A minibinder for the flagellar protein FliJ

The binder covers a helical surface of FliJ from Planctomycetota, where leucines, isoleucines and a methionine lie among charged side chains. All structures and outcomes here come from prediction, and none from experiment.

The target sequence, possibly one domain of the protein: MATFRFRLDSVLKLREQERDNRRLELLQAISAEEILLERAKLLDMQQMQLQENLRAATCGGVLDVDQVLGYRRYELILAAQREELNRQLEAVREEIEKRRAALLEANRALRVLELLRDKQRERFLKGTMKKELKQIDELASRQSSVEGDAWAEC

The starting binder: SEIERLARQIVAVKAKIRKVKRQIINAASDDEFKRKRQELADLQDLLVKLKFAKLFYESLAAESQ

Structure prediction before any mutation:
């Protein structure tokens, strides 16, 4: 029995590797976003603690001007760090979308070859079955002819 | 101890983060992609909270010496 063999199998395997490479690239960008999001949450906690310190320092009876000015200076530093982090997050998110688009394209390219292989395999299997049925019919016709000759007239 | 319990929870959350990242790269639809990215963000928020809690208990242990 002949077995199906896809003539573009080496090209299909190349497309699988290209898809896998795009997966790794996307994973790398998502992991970079994770690092930036962790830093952003830590900055948020620092900003929240600073606002509480400012509230406590300004709601009390005696105002320590040097302490409040120190908190305001720190507030400006954290705000600048947050703006830079936001720019980095935006850039990484744009990269994630680009790499997702590249992965989807690599998936489409691979899917085209998979569908072609599946259609060729189906045609091969149908053709093999048709040949076998034709051989069975030929054998039955030869058997019927032999049986007819064997009948003796009485 | 609380430190050991939190360390185990951190390991478990990190493992789930790795699983969700694989689900993101294998997402079939834009809706699934967005849902799984939100799930990742939620898990990362939980991870930061667990790390902060662990540091708190570690500082308490250092002060008791």
């Amino acid at each position: 029995m002949a077995t199906f063999r896809f003539r573009l199998d080496s090209v299909l395997k190349l497309r699988e590797q290209e898809r896998d490479n795009r997966r790794l690239e996307l994973l790398q960008a998502i992991s970079a976003e994770e690092i930036l999001l962790e830093r952003a949450k830590l900055l948020d906690m620092q900003q929240m603690q600073l606002q509480e310190n400012l509230r406590a320092a300004t709601c009390g009876g005696v105002l320590d001007v040097d302490q409040v000015l120190g908190y305001r200076r720190y507030e400006l530093i954290l705000a600048a760090q947050r703006e830079e982090l936001n720019r980095q997050l935006e850039a990484v998110r744009e990269e994630i979308e680009k790499r997702r688009a590249a992965l989807l394209e690599a998936n489409r390219a691979l899917r085209v070859l998979e569908l072609l292989r599946d259609k060729q395999r189906e045609r091969f299997l149908k053709g093999t079955m048709k040949k076998e049925l034709k051989q069975i019919d030929e054998l039955a016709s030869r058997q019927s002819s032999v049986e007819g000759d064997a009948w003796a007239e009485c | 101890s609380e430190i050991e319990r939190l360390a185990r929870q951190i390991v478990a959350v990190k493992a789930k983060i790795r699983k969700v990242k694989r689900q993101i790269i294998n997402a079939a639809s834009d809706d699934e992609f967005k849902r799984k990215r939100q799930e990742l963000a939620d898990l990362q928020d939980l991870l930061v909270k667990l790390k902060f809690a662990k540091l708190f208990y570690e500082s308490l242990a250092a002060e008791s010496q």

The binder's first helix meets target residues from R23 to E34. Its second helix runs along target E33 to M45 and also reaches I96 and R100. Each trial mutates the parent, meaning the best design so far, and is compared with it.

Neither V11, in the binder's first helix, nor A28, in the loop, has a steady target contact. What do V11A and A28D do? The variant is superior by the score and becomes the parent. A11 remains out of contact, while D28 grazes target R100. An acid near that arginine may help, but the contacts explain little.

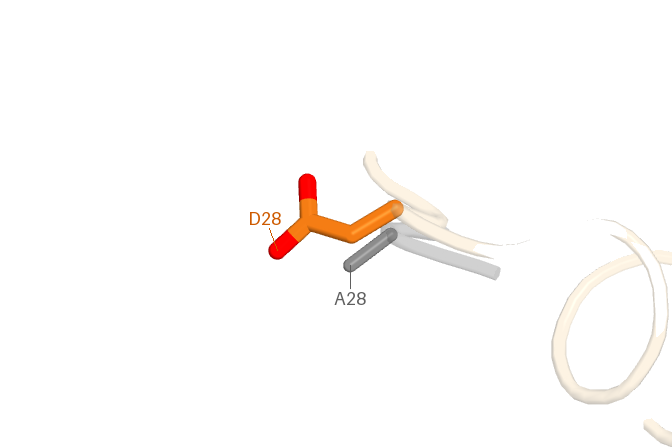
A28D, with no target residue near enough to draw; close-ups show old side chains gray, new ones orange and target residues blue. These views use one predicted model apiece and draw its polar contacts as dashes; the discussion ignores those that don't recur across predictions.

Binder I25 rests on target R23, L26 and L27, and L40 in the second helix brushes target I30 and E34. How do I25V and L40R fare? The result is far inferior by the score, so the parent stays. V25 loses target R23, and R40 lies against target E34, on which binder K21 no longer packs. The long arginine may crowd out the lysine.

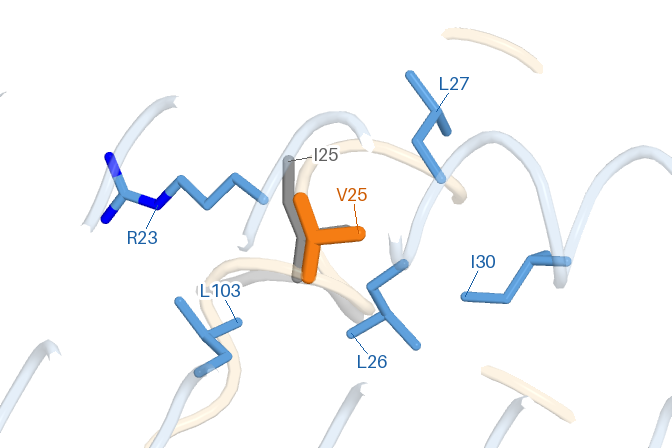
I25V with target R23, L26, L27, I30 and L103.

What follows from D28E and K51A, when binder D28 grazes target R100 and K51, in the second helix, forms a salt bridge with target E38? This pair is inferior and is dropped. E28 grazes the arginine as before, but A51 has no steady contact. The lost charge pair is the likelier cost.

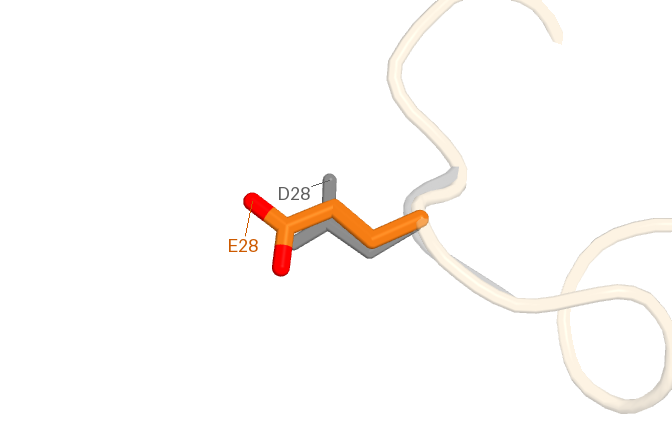
D28E, with no target residue close enough to show.

Binder A27, in the loop, just reaches target R100. R37, in the second helix, bridges to target E33 and packs on I96, close to the like-charged R93. Where do A27L and R37T lead? The variant is far inferior by the score and is discarded. It cannot be placed confidently on the target. Threonine lacks the reach and charge to pair with E33, though the bulkier loop residue could also be responsible.

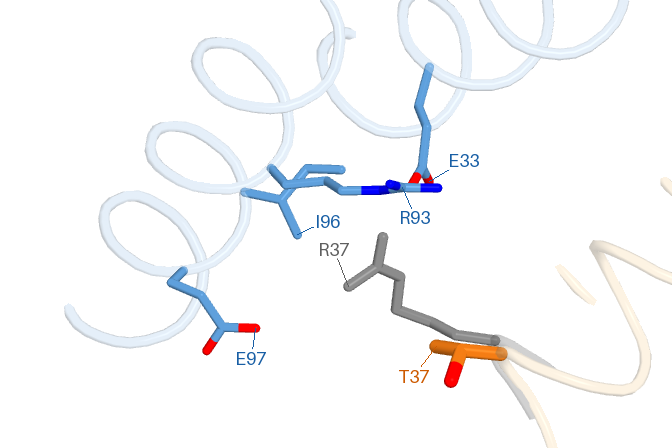
R37T with target E33, R93, I96 and E97, the variant laid onto the parent's pose.

Binder I24, in the first helix, leans on target I30, and D45, in the second, on target K41. What comes of I24L and D45N? The score makes this variant inferior, and the parent stands. L24 hardly reaches I30, N45 has no steady contact, and binder K21 stops packing on target E34. Both helices seem to sit more loosely.

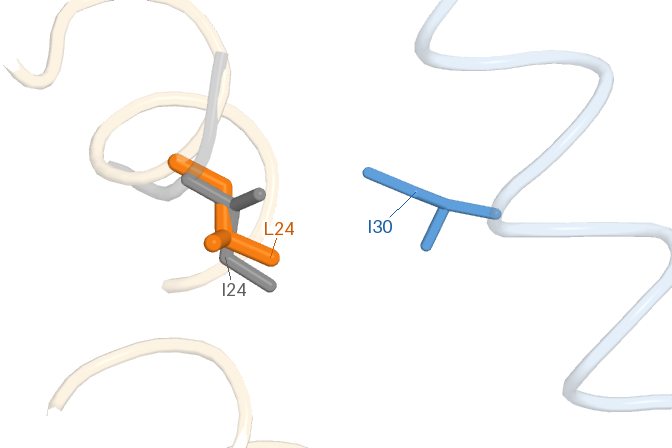
I24L with target I30.

Binder I25 still rests on target R23, L26 and L27, and D45 on target K41. What about I25V with D45S? The two designs are about level, and the parent is kept. V25 holds the same neighbors, while S45 only skims K41. Valine at 25 and loss of the acid at 45 both seem tolerable, which casts suspicion on L40R and I24L in the earlier trials.

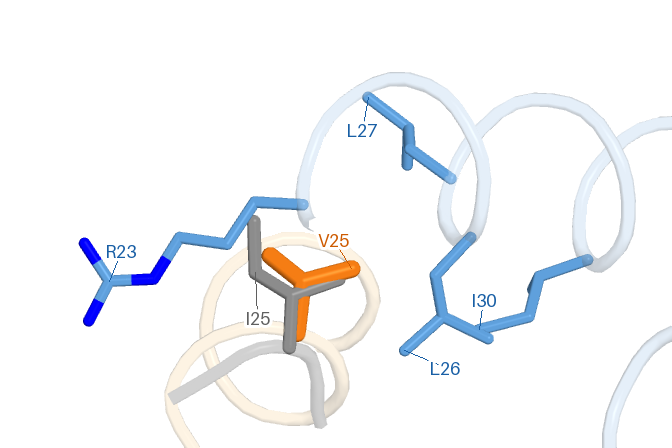
I25V with target R23, L26, L27 and I30.

Binder F33, in the second helix, lies against target R100. What happens when F33Y accompanies I25V, at the position facing target R23, L26 and L27? The combination is superior by the score, and both mutations are carried forward. Each new residue keeps its neighbors. Binder K21 gains target I30, while S29 loses a backbone hydrogen bond to target R100. Tyrosine may suit this charged patch by keeping a flat ring and adding a polar tip, though it is not tested alone.

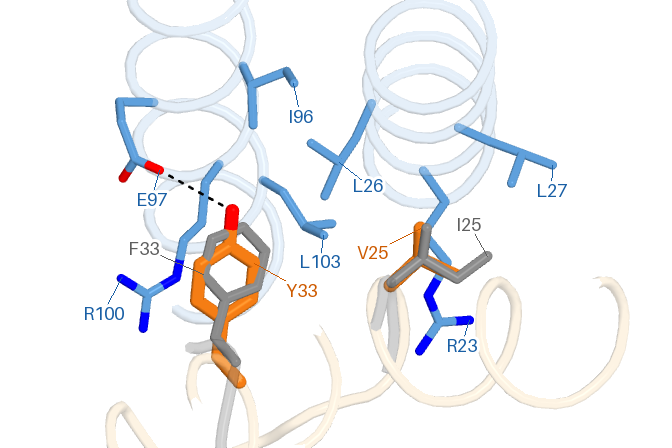
I25V and F33Y with target R23, L26, L27, I96, E97, R100 and L103.

Binder K21, in the first helix, packs on target L27, I30 and E34, hydrogen-bonds to S31 and forms a salt bridge with E34. Binder S29 brushes target R100, and R37 pairs with target E33 and touches I96. How do K21F, S29Q and R37Q compare? They are far inferior and are not kept. The binder takes a different pose, with none of the new residues in steady contact. Removing both positive partners of neighboring target glutamates plausibly unseats it.

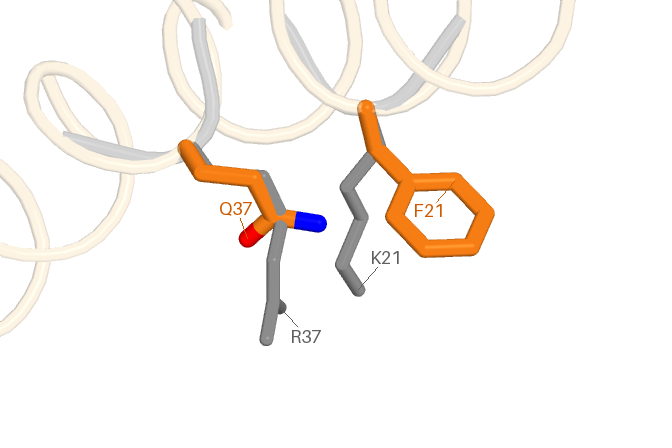
K21F and R37Q, the parent laid onto the new pose, with no target residue near enough to draw.

Along the binder's second helix, D30 bridges to target R100, Q44 packs on target E34, and V48 on target K41. What is the effect of D30E, Q44N and V48F? By the score the variant is superior, and it takes over as parent. F48 spreads across target K41, L42 and M45, and N44 adds a hydrogen bond to target E34, while E30 only grazes R100. Binder K21 and I24 stop packing on target I30, and K51 loses its bridge to target E38. The ring's nonpolar coverage and the new hydrogen bond may outweigh these losses.

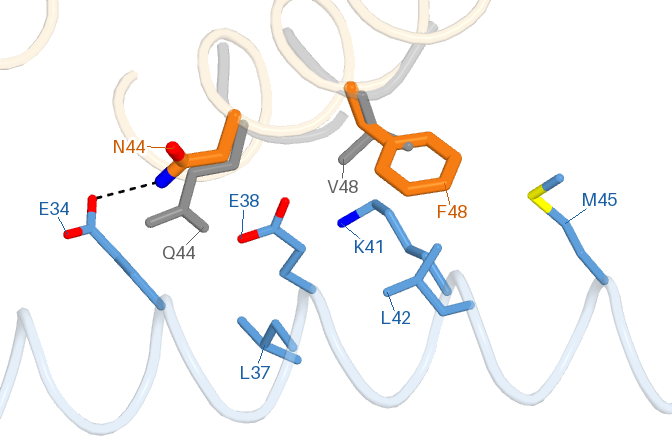
V48F and Q44N with target E34, L37, E38, K41, L42 and M45.

Farther along that helix, binder F52 sits on target M45 and Y57 has no steady contact. What do F52Q and Y57E bring? This variant is superior by the score and becomes the parent. Q52 still sits on M45, E57 stays clear of the target, and binder K51 regains target E38. Polar residues may suit this edge of the interface, but the cause is uncertain.

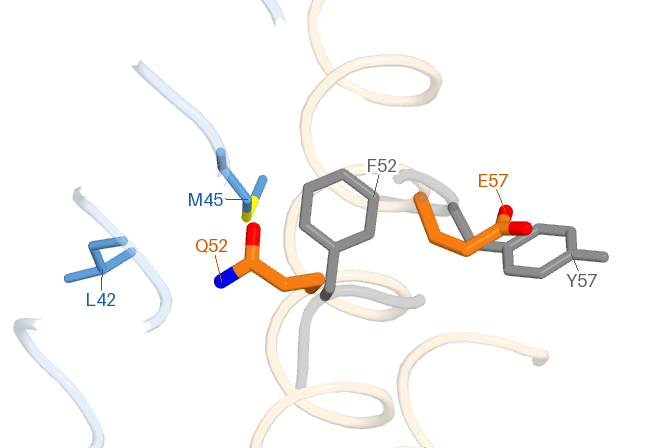
F52Q and Y57E with target L42 and M45.

Binder K21 engages target L27, S31 and E34, Y33 lies on target R100, and N44 hydrogen-bonds to target E34. How does the design respond to K21I, Y33L and N44H? It comes out far inferior, and the parent remains. No reliable pose emerges. Losing the lysine's charge and the tyrosine's ring together may be too much.

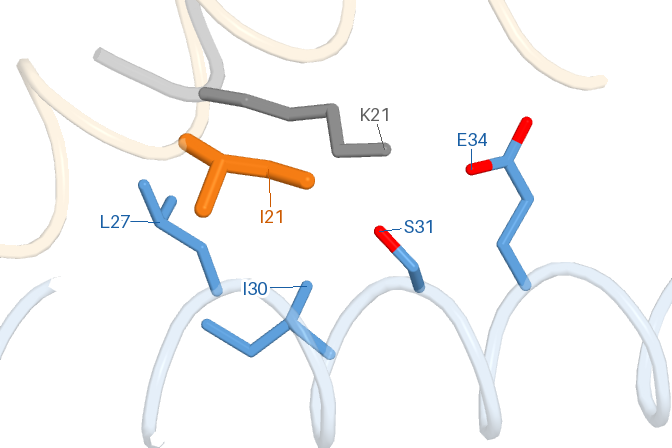
K21I with target L27, I30, S31 and E34.

Binder I24 lightly touches target I30 and R100, Y33 packs on target R100, and R37 pairs with target E33. What do I24F, Y33W and R37L produce? A design far inferior by the score, which is set aside. Its placement is uncertain. The bridge to E33 is again impossible, and the larger rings may not fit.

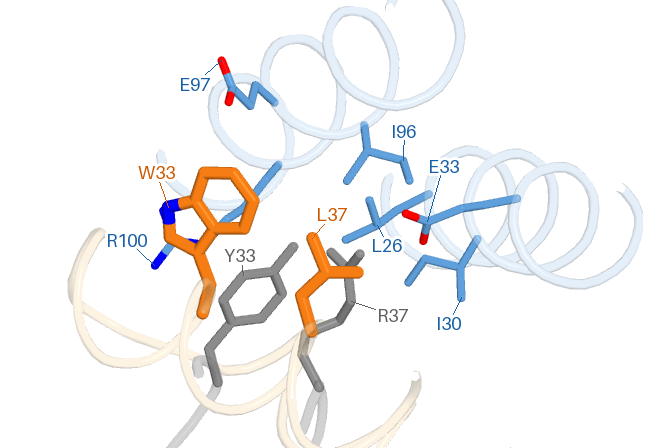
Y33W and R37L with target L26, I30, E33, I96, E97 and R100.

Binder K21 and N44 both hold target E34, and F48 covers target E38, K41, L42 and M45. What results from K21H, N44F and F48K? The variant is far inferior and goes no further. The prediction settles on no convincing pose. Phenylalanine cannot hydrogen-bond to E34, and a lysine at 48 would face the positive K41, so either could be the cause.

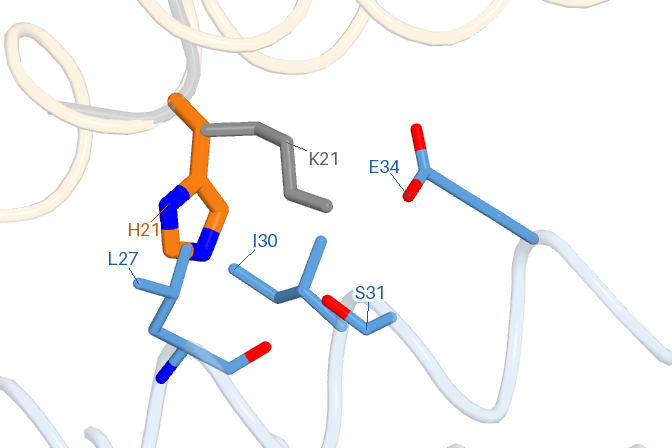
K21H with target L27, I30, S31 and E34, the variant laid onto the parent's pose.

Binder V25 nestles among target R23, L26 and L27, with a backbone hydrogen bond to R23, while D45 bridges to target K41. How do V25F and D45E turn out? Far inferior by the score, leaving the parent in place. F25 keeps R23 but loses both leucines, and E45 retains the bridge. Binder R37 gains target I30, but K21 loses its bond to target S31 and its packing on E34, and K51 loses target E38. The ring is probably too large and shifts the binder.

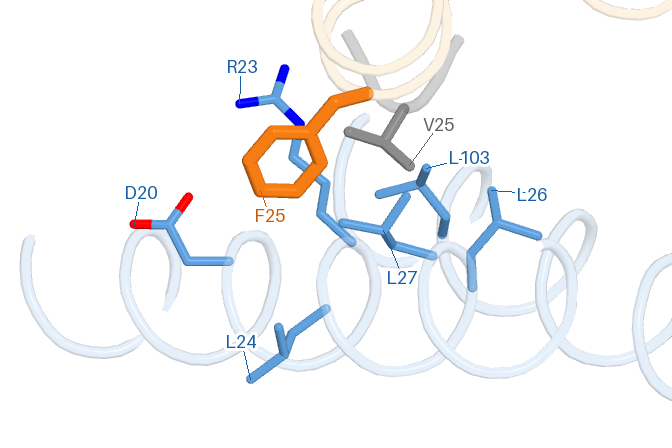
V25F with target D20, R23, L24, L26, L27 and L103.

Binder L47 and E63, both in the second helix, have no steady target contact. What becomes of L47N and E63A? The score is about the same, and neither is adopted. The new residues also stay out of contact, which probably explains the tie.

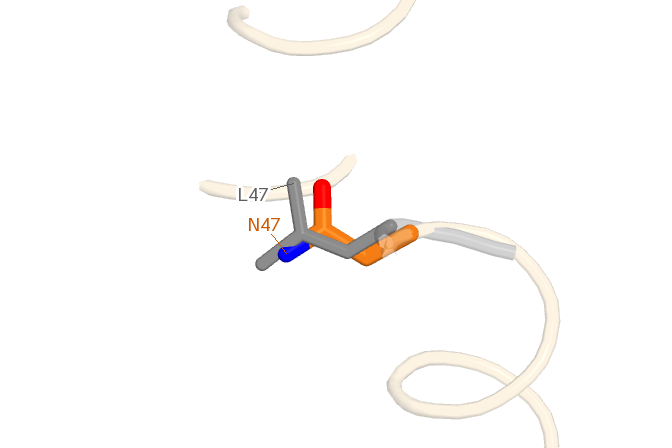
L47N, with no target residue within drawing range.

Binder K21 meets target L27, S31 and E34, and N26, in the first helix, hydrogen-bonds to target R23. Where do K21H and N26I leave the design? Roughly even with the parent, which is retained. H21 keeps L27 and hydrogen-bonds to E34, I26 packs on R23, and binder R37 gains target I30. A hydrogen bond can apparently replace the salt bridge here, so the earlier loss with K21H more likely involves N44F or F48K.

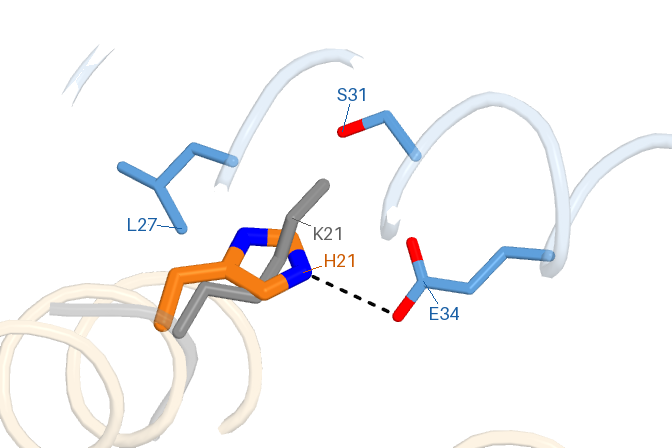
K21H with target L27, S31 and E34.

In the binder's first helix, R22 has no steady contact and N26 bonds to target R23. What is the result of R22M and N26H? The score shows no clear difference, so the parent continues. M22 skims target L27, and H26 both bonds to and packs on R23. Position 26 seems to accept varied chemistry.

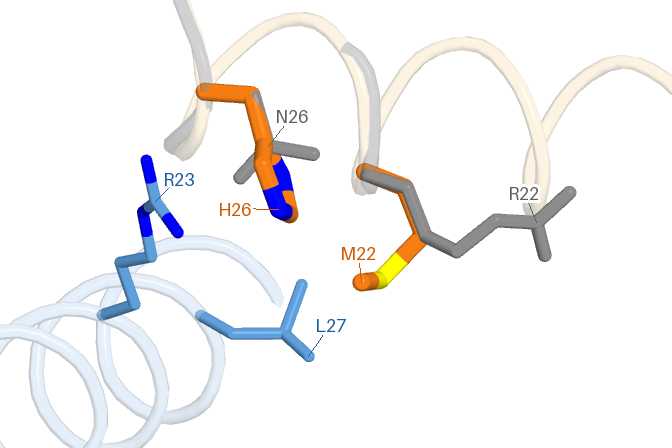
N26H and R22M with target R23 and L27.

Binder K21 and N44 share target E34, with K21 also reaching target L27 and S31. How does K21L fare with N44H? The variant is inferior by the score and is not taken up. H44 preserves the hydrogen bond and packing at E34, and binder R37 gains target I30. L21 packs on target L27 and I30 but makes no polar contact, suggesting that nonpolar packing alone is a poor substitute.

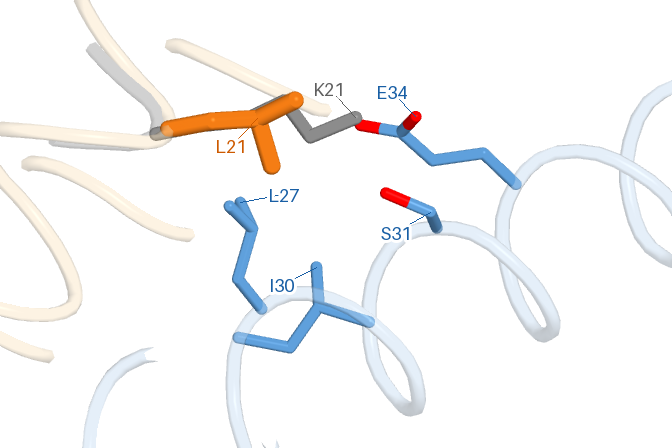
K21L with target L27, I30, S31 and E34.

Binder Y33 lies on target R100, and F48 spans target E38, K41, L42 and M45. What do Y33D and F48M yield? The score puts the variant far below the parent, which stays. No dependable pose is found. Aspartate could in principle pair with the arginine, but the broad surfaces of the two rings may matter more.

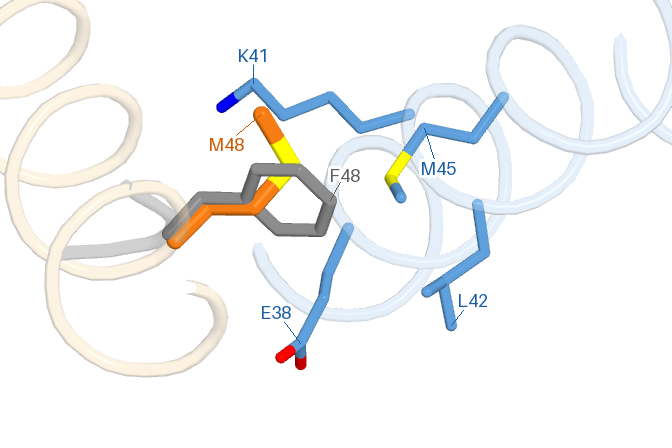
F48M with target E38, K41, L42 and M45, the variant laid onto the parent's pose.

The best design overall carries V11A, I25V, A28D, D30E, F33Y, Q44N, V48F, F52Q and Y57E. It is far superior to the start by the score, and its interface is predicted with confidence.

Its sequence: SEIERLARQIAAVKAKIRKVKRQIVNADSEDEYKRKRQELADLNDLLFKLKQAKLFEESLAAESQ

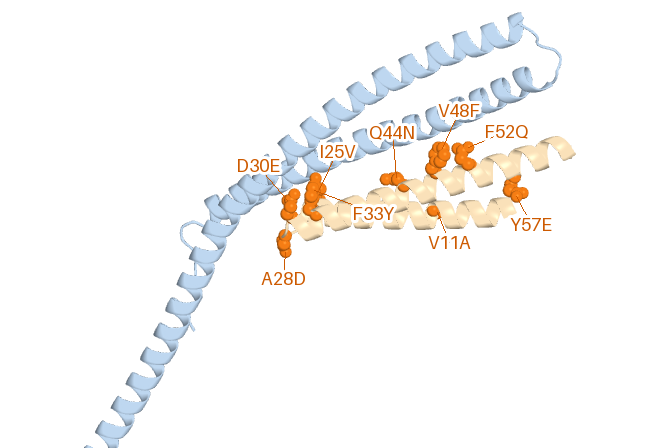
The final complex, target pale blue and binder pale orange, with side chains that differ from the start as orange spheres.

The predictions favor a binder that combines fitted nonpolar contacts with partners for this target's charges, though paired mutations leave individual credit uncertain. They favor valine or isoleucine at binder 25 against target L26 and L27, tyrosine at 33 on target R100, and phenylalanine at 48 over target L42 and M45. Among the polar contacts, they favor arginine at binder 37 for target E33, lysine at 51 for E38, and hydrogen-bond donors around E34: lysine or histidine at 21 and asparagine at 44. Binder E30 and D45 also pair with target R100 and K41, though those bridges seem less essential. Glutamine serves at binder 52, and position 26 is permissive. The predictions argue against removing R37, making 21 nonpolar, giving up the rings at 33 and 48, or crowding 24, 25 and 40 with larger side chains.